# Tuning a minibinder against MazG

The target is MazG nucleotide pyrophosphohydrolase from Petrotoga.

Target sequence: MKRLRGPKGCDPALSLARRIQENAAAVGFDWVEVKDVLDKVKEEVEELNEAKTQAEVEEEFGDLLFALVNLARFLKIDPEVSLRKASEKFIERFTQMEKAIEKDGKEFEALNLEELDKYWELIKKEEKR

Starting binder: SPEEKERKMLAILAALIAASDALEDARDENYPPGDPQAEFIMSFMDELLREQFEKYREFKKEN

Structure prediction before any mutation:
């Protein structure tokens, strides 16, 4: 009897991972304690540190993401929604940085990374007000 | 190569920082202040991040 199903065509990756983990938990394959989930995250970080080939790095990074999705499940975080919010926050900050540079009479493409980082940090500081 | 190793270490740090930030937000939205499970999770993640930062610092001293 096959208890898990593979990916469906258009599923976003983080939502797919969460659904797979929920289905596994529903049939009794789940961590008993949150520490076990956290230990798995640490284990995957260690495996990524030890990975030597590009293929190994990609595999272990995927395993790290999968473990983090499982941690999110224990904390009742929707990992797809959370990543979307982080992405939207990045876009908003970038837009504010562009506006600040323009207000200073400068060209975005003329700034080096260090100069851009200064604007970025200013925008982050302003958001916390 | 040292450059590839540094990039990998920075990627691990970035992922853990992002995860810790999201977990902190979820704690604040879904758990009462001082919840033992939430605080245990945050403490564990902070320790893991500190360990990876120490590895990165040691790497920079040697390279």
């Amino acid at each position: 009897m096959k208890r898990l199903r593979g990916p469906k065509g258009c599923d976003p990756a983080l939502s797919l991972a969460r659904r797979i983990q929920e289905n596994a938990a529903a049939v009794g394959f789940d961590w008993v304690e949150v520490k076990d989930v956290l230990d798995k995250v640490k284990e995957e970080v260690e495996e990524l540190n030890e990975a030597k080939t590009q293929a190994e790095v990609e595999e272990e990074f995927g395993d790290l993401l999968f473990a983090l999705v499982n941690l999110a499940r224990f904390l009742k975080i929707d990992p797809e929604v959370s990543l979307r919010k982080a992405s939207e926050k990045f876009i908003e900050r970038f837009t504010q940085m562009e506006k600040a540079i323009e207000k200073d009479g400068k060209e975005f493409e003329a700034l080096n990374l260090e100069e851009l980082d200064k604007y970025w940090e200013l925008i982050k500081k302003e958001e916390k007000r | 190569s040292p450059e590839e190793k540094e990039r990998k270490m920075l990627a691990i740090l970035a992922a853990l920082i992002a995860a810790s930030d999201a977990l902190e937000d979820a704690r604040d939205e879904n758990y009462p202040p001082g919840d033992p499970q939430a605080e245990f999770i945050m403490s564990f993640m902070d320790e893991l991040l500190r360990e990876q930062f120490e590895k990165y610092r040691e790497f920079k001293k040697e390279n």

All structures and binding changes described here come from computer prediction, and none is measured.

## Variant 1: K8Y/L16W/L23V/Y31V

Binder K8 lies against target L48 and N49 and hydrogen-bonds to their backbone and that of A51. Binder L16 meets target V45, while binder L23 and Y31 share target L75. What happens when the first two become aromatic and the others shrink?

Result: The modelled interface deteriorates, and no reliable pose emerges. Lost hydrogen bonds or poorer coverage of target L75 could contribute, but the mutations cannot be separated.

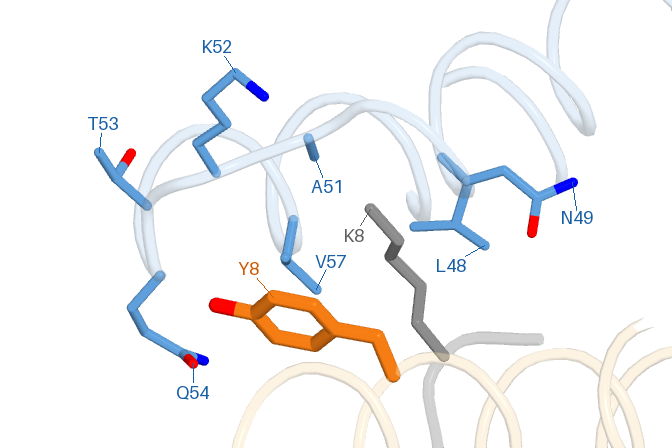
K8Y near target L48, N49, A51 and V57, with the old side chain gray, the new one orange and target residues blue, as in all close-ups. In every panel, a dashed line is a polar contact in that particular model; the discussion ignores those that don't recur across predictions.

## Variant 2: I12R/A19G

In the binder's first helix, I12 rests on target L48 and N49, and A19 on target L68. Can arginine and glycine take their places?

Result: The pair is computed to be unfavorable, with the binder's placement uncertain. Plausibly, both changes weaken nonpolar contact, and glycine also tends to loosen a helix.

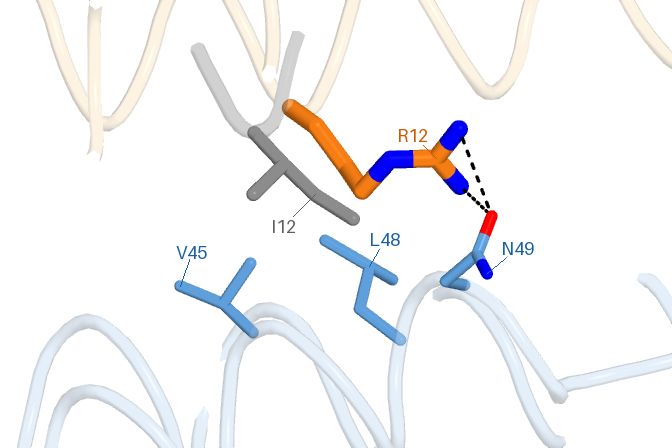
I12R beside target V45, L48 and N49.

## Variant 3: L16I/K55E

Binder L16 contacts target V45, and K55, in the binder's second helix, grazes target N49. How do a leucine isomer and a charge reversal fare?

Result: They are predicted to destabilize the complex. No dependable pose shows whether the altered shape or the charge is responsible.

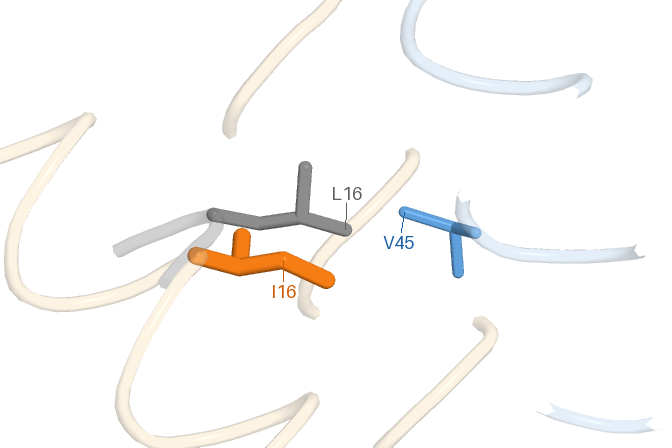
L16I next to target V45.

## Variant 4: I12V/F44Y/Q52V/K55I

Binder I12 touches target L48 and N49, and binder F44 covers target L38 and K42. Binder Q52 meets target V45 and hydrogen-bonds to target N49, which binder K55 brushes. Do three branched nonpolar residues and a tyrosine suit these sites?

Result: The modelled interface worsens, leaving the docking unresolved. Valine cannot make glutamine's side-chain hydrogen bond, one possible cost among several.

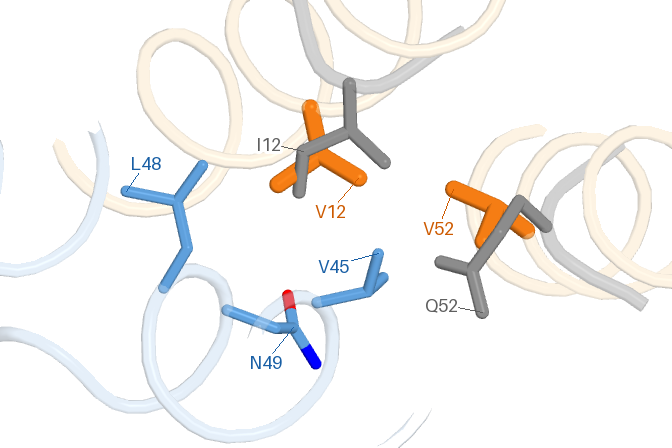
I12V and Q52V around target V45, L48 and N49.

## Variant 5: A15V/K55N

Binder A15, in the first helix, has no consistent target partner, and binder K55 only skims target N49. What do valine and asparagine bring?

Result: Predicted binding is essentially unchanged, so neither mutation is kept. Binder V15 reaches target F61, and binder N55 still skims target N49. An added nonpolar contact apparently need not bring a net gain.

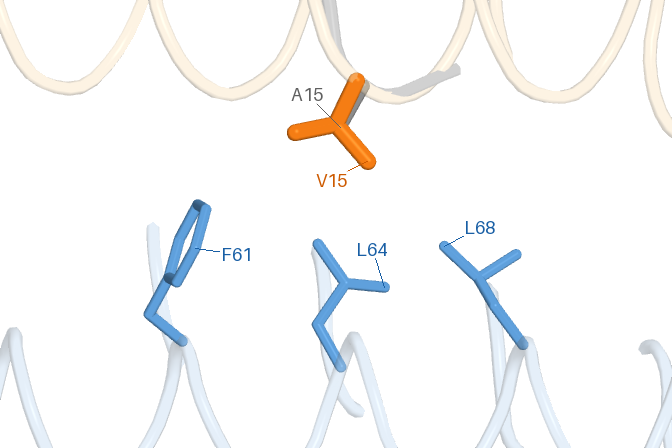
A15V near target F61, L64 and L68.

## Variant 6: M9I/L48A

M9, in the binder's first helix, makes no lasting target contact. L48, in its second, leans on target K42. Is there room to reshape one and trim the other?

Result: The combination is computed to be unfavorable and yields no trustworthy pose. Alanine may be too short to cover the hydrocarbon stem of target K42, though its effect is not isolated.

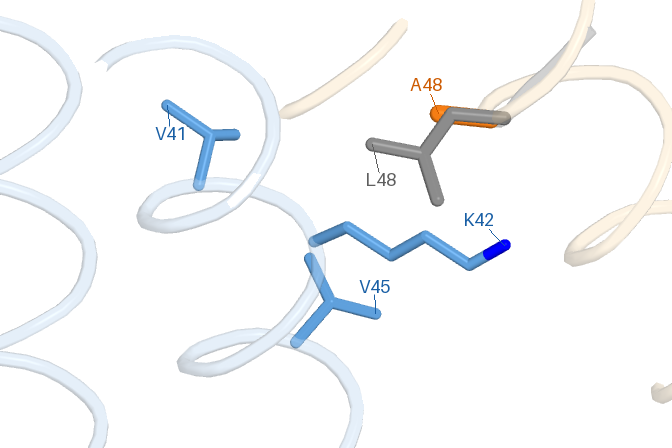
L48A near target V41, K42 and V45, with the variant laid onto the earlier design's pose.

## Variant 7: L16M/A19I/M45F/Q52E

Binder L16 and Q52 touch target V45, with Q52 also hydrogen-bonding to target N49. Binder A19 and M45 meet target L68 and L71, respectively. Will this surface accept more bulk and a negative charge?

Result: The modelled interface deteriorates. Crowding near the target leucines is conceivable, but the pose is too uncertain to confirm it.

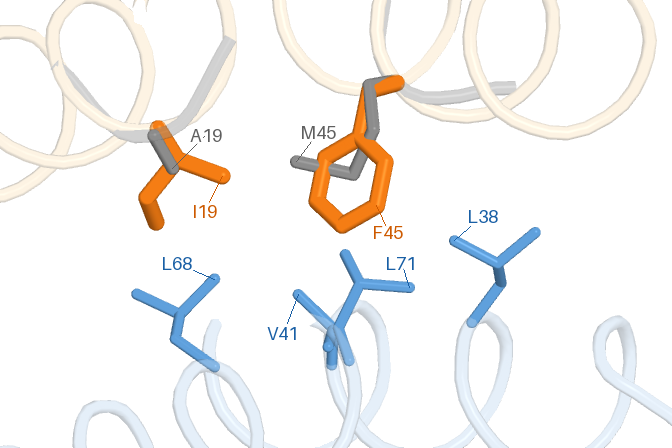
M45F and A19I near target L38, V41, L68 and L71, with the variant overlaid on the earlier pose.

## Variant 8: K8F/I12L/A19N/F44I

Binder K8 and I12 share target L48 and N49, where the lysine also hydrogen-bonds to the backbone. Binder A19 faces target L68, and binder F44 spans target L38 and K42. What follows from changing all four?

Result: The set is predicted to destabilize the complex, with no clear docking. One suspect is asparagine, a polar residue placed where alanine met a leucine.

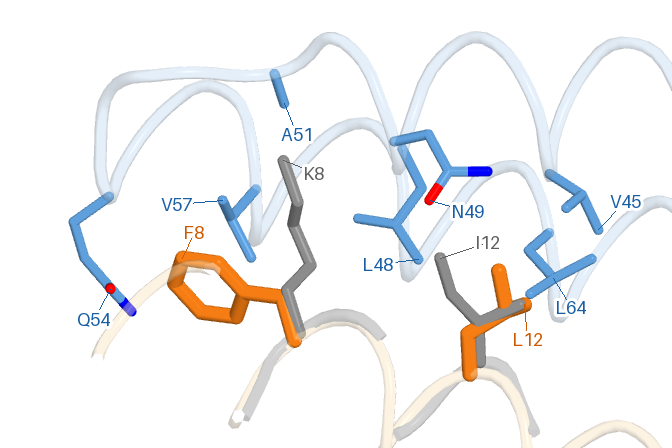
K8F and I12L near target V45, L48, N49 and V57, with the variant overlaid on the earlier pose.

## Variant 9: L16H/D21E

Along the binder's first helix, L16 touches target V45 and D21 just reaches target K89. How do histidine and a longer acid compare?

Result: The changes are computed to be unfavorable, and no pose is convincing. Every variant replacing binder L16 has lost ground, hinting that leucine fits here, although each carried other mutations.

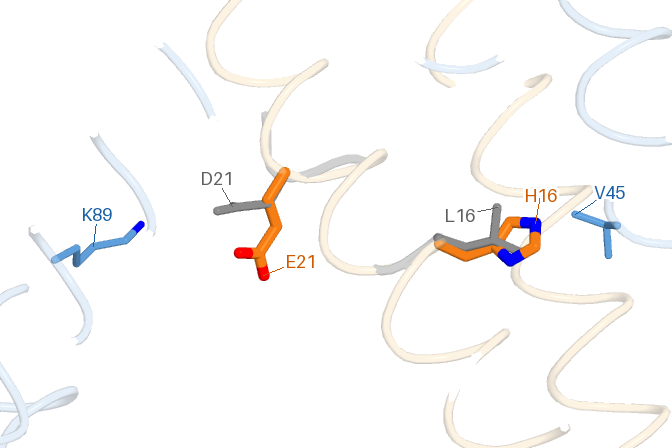
D21E and L16H with target K89 and V45, the variant superimposed on the earlier pose.

## Variant 10: M9L/N30Q

Neither M9 nor N30, both in the binder's first helix, holds a steady target contact. Do conservative replacements matter there?

Result: The modelled interface neither improves nor deteriorates appreciably, and the pair is dropped. Binder L9 grazes target N49, binder Q30 grazes target K76 and I77, and binder Q52 loses target V45. The new contacts are probably too light to matter.

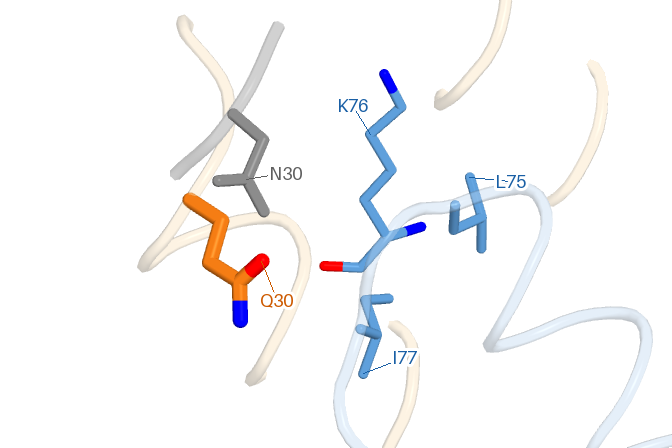
N30Q beside target L75, K76 and I77.

## Variant 11: I41L/F44N

On the binder's second helix, I41 nestles among target V34, L38, L71 and L75, while F44 covers target L38 and K42. Can leucine and asparagine stand in?

Result: Predicted stability falls, and the binder cannot be placed reliably. Losing the phenyl ring may uncover nonpolar surface, while leucine could fit the neighboring patch differently.

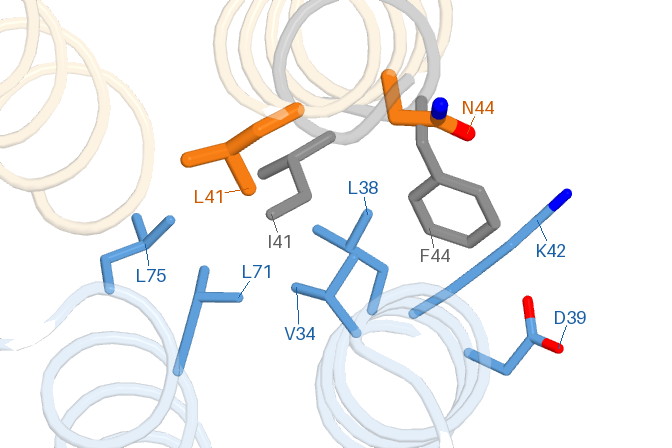
I41L and F44N among target V34, L38, K42, L71 and L75.

## Variant 12: I12W/F44V

Binder I12 sits against target L48 and N49, and binder F44 against target L38 and K42. What if the first grows and the second shrinks?

Result: The modelled interface deteriorates, with no settled pose. Smaller, similar and larger replacements at both positions have all appeared in unfavorable variants, suggesting a need for particular shapes. The starting design remains the running best.

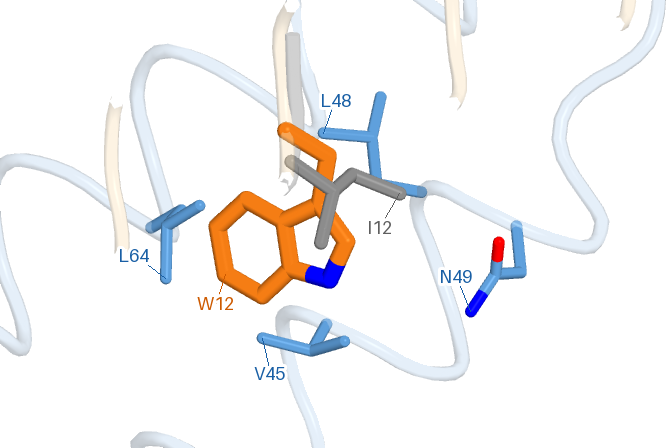
I12W near target V45, L48, N49 and L64, with the variant laid onto the earlier pose.

## Variant 13: D21L/A22M

In the binder's first helix, D21 makes glancing contact with target K89, and A22 with target S82. What do larger, nonpolar side chains do here?

Result: The pair is predicted to stabilize the complex greatly and becomes the running best. Binder L21 settles against target A86, K89, F90 and W120, and binder M22 against target S82 and L83. Binder K8, A15 and I17 gain target V57, F61 and F90, respectively, while binder E51 loses its salt bridge to target K42.

The likely benefit is burial of a largely hydrophobic patch that aspartate and alanine left underused. The two mutations share the credit.

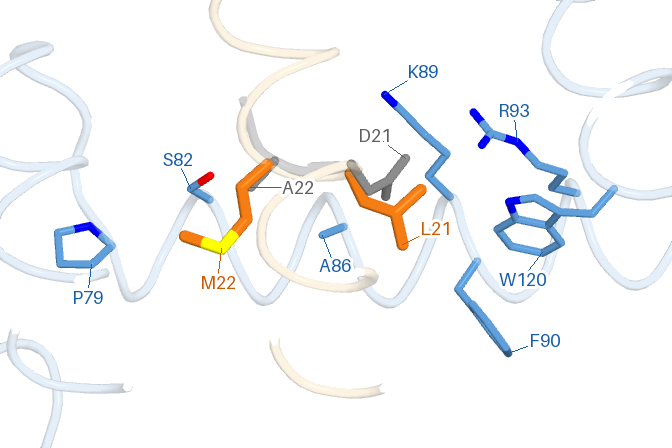
D21L and A22M among target S82, A86, K89, F90 and W120, with the old binder laid onto the new pose.

## Variant 14: A18I/A26Y

On the same binder helix, A18 lightly touches target L83 and A86, and A26 contacts target I77. Is there space to enlarge both?

Result: The modelled interface improves markedly, and both mutations join the running best. Binder Y26 covers target L75 and I77, whereas binder I18 only brushes target L83, A86 and F90. Binder I17 gains target W120 and binder M22 gains target A86, though binder Q52 loses target V45. The ring and the fuller neighboring contacts probably bury more nonpolar surface, but neither mutation is tested alone.

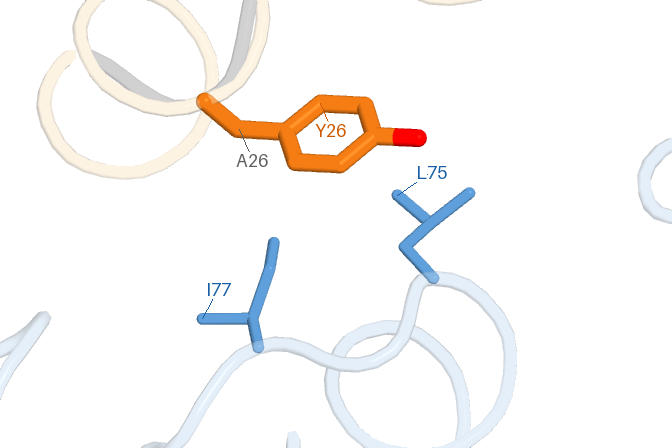
A26Y beside target L75 and I77.

## Variant 15: S1G/K8G/L13F/Y31F

Binder loop residues S1 and Y31 have no stable target contacts in the running best. Binder K8 touches target L48, N49 and V57 and retains its hydrogen bonds to the backbone, while binder L13 grazes target L113. How do two glycines and two phenylalanines fare?

Result: The set is computed to be favorable, and all four mutations are carried forward. Binder F13 rests on target L113, G8 only skims target L48 and V57, and F31 has no steady partner. Binder G1 and K5 hydrogen-bond to the backbone of target K52 and N49, respectively, and binder E4 meets target T53 and Q54. Binder A15, M22 and M45 lose target F61, A86 and L38, respectively.

Removing the lysine may let the binder's N-terminus approach the target loop, although the phenylalanine contact could also explain the gain.

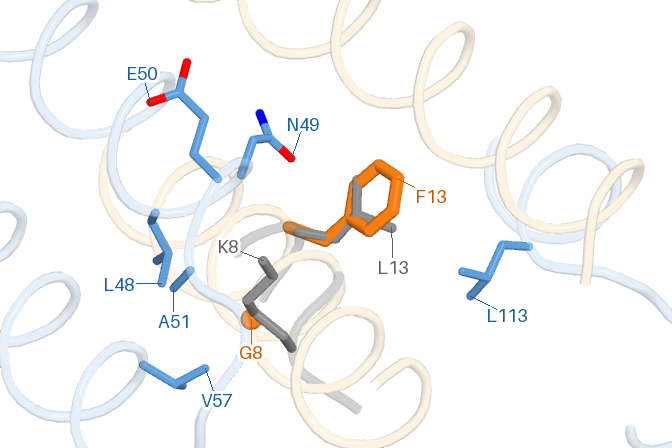
K8G and L13F with target L48, N49, A51, V57 and L113.

## Variant 16: G8R/F44L

Binder G8 lies lightly against target L48 and V57, and binder F44 covers target L38 and K42. What comes of a long basic residue at the first site and leucine at the second?

Result: The pair is predicted to destabilize the complex severely and is discarded. Binder R8 contacts target L48 and V57 and hydrogen-bonds to the backbone of target L48, N49 and A51, much as lysine did. Binder L44 touches target K35 and L38 but misses K42, and binder L16 meets target V45.

Meanwhile, binder G1 and E4 lose their hold on target K52, T53 and Q54. Arginine may displace the N-terminus despite its own hydrogen bonds, though losing the phenyl ring could also be costly.

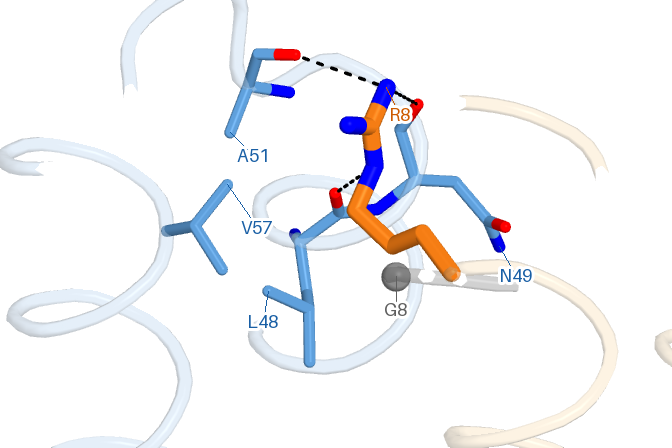
G8R near target L48, N49, A51 and V57.

## What this target wants

The overall best is variant 15, carrying S1G/K8G/L13F/A18I/D21L/A22M/A26Y/Y31F. Its predicted binding is far better than the starting design's, and its modelled interface is well defined.

Final binder: GPEEKERGMLAIFAALIIASLMLEDYRDENFPPGDPQAEFIMSFMDELLREQFEKYREFKKEN

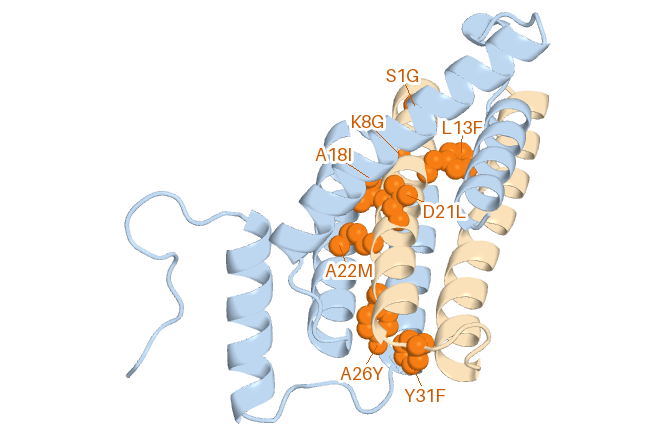
The final complex, with the target pale blue, the binder pale orange and side chains that differ from the start as orange spheres.

The predictions favor broad hydrophobic coverage by the binder's first helix. The largest gains come with nonpolar side chains at binder 21 and 22, facing target S82, L83, A86, F90 and W120, and with isoleucine at 18 plus an aromatic at 26 over target L75 and I77. Binder F13 on target L113 and I17 on target F90 and W120 extend this surface. Glycine at binder 8 accompanies closer N-terminal contact with target K52 to Q54.

Polar contacts complete the modelled interface, though their contributions are untested. Binder E24 forms salt bridges with target K89, R93 and K124, binder D25 with target K89, binder D28 with target K128, and binder R57 with target E114.

The predictions also favor keeping binder I12, L16 and A19, along with the nonpolar I41, F44 and L48 facing target V34, L38 and K42. They argue against polar substitutions at these sites and against a long side chain at binder 8 once the N-terminus is engaged. Because every variant combines mutations, these preferences are firmer for groups of positions than for any single residue.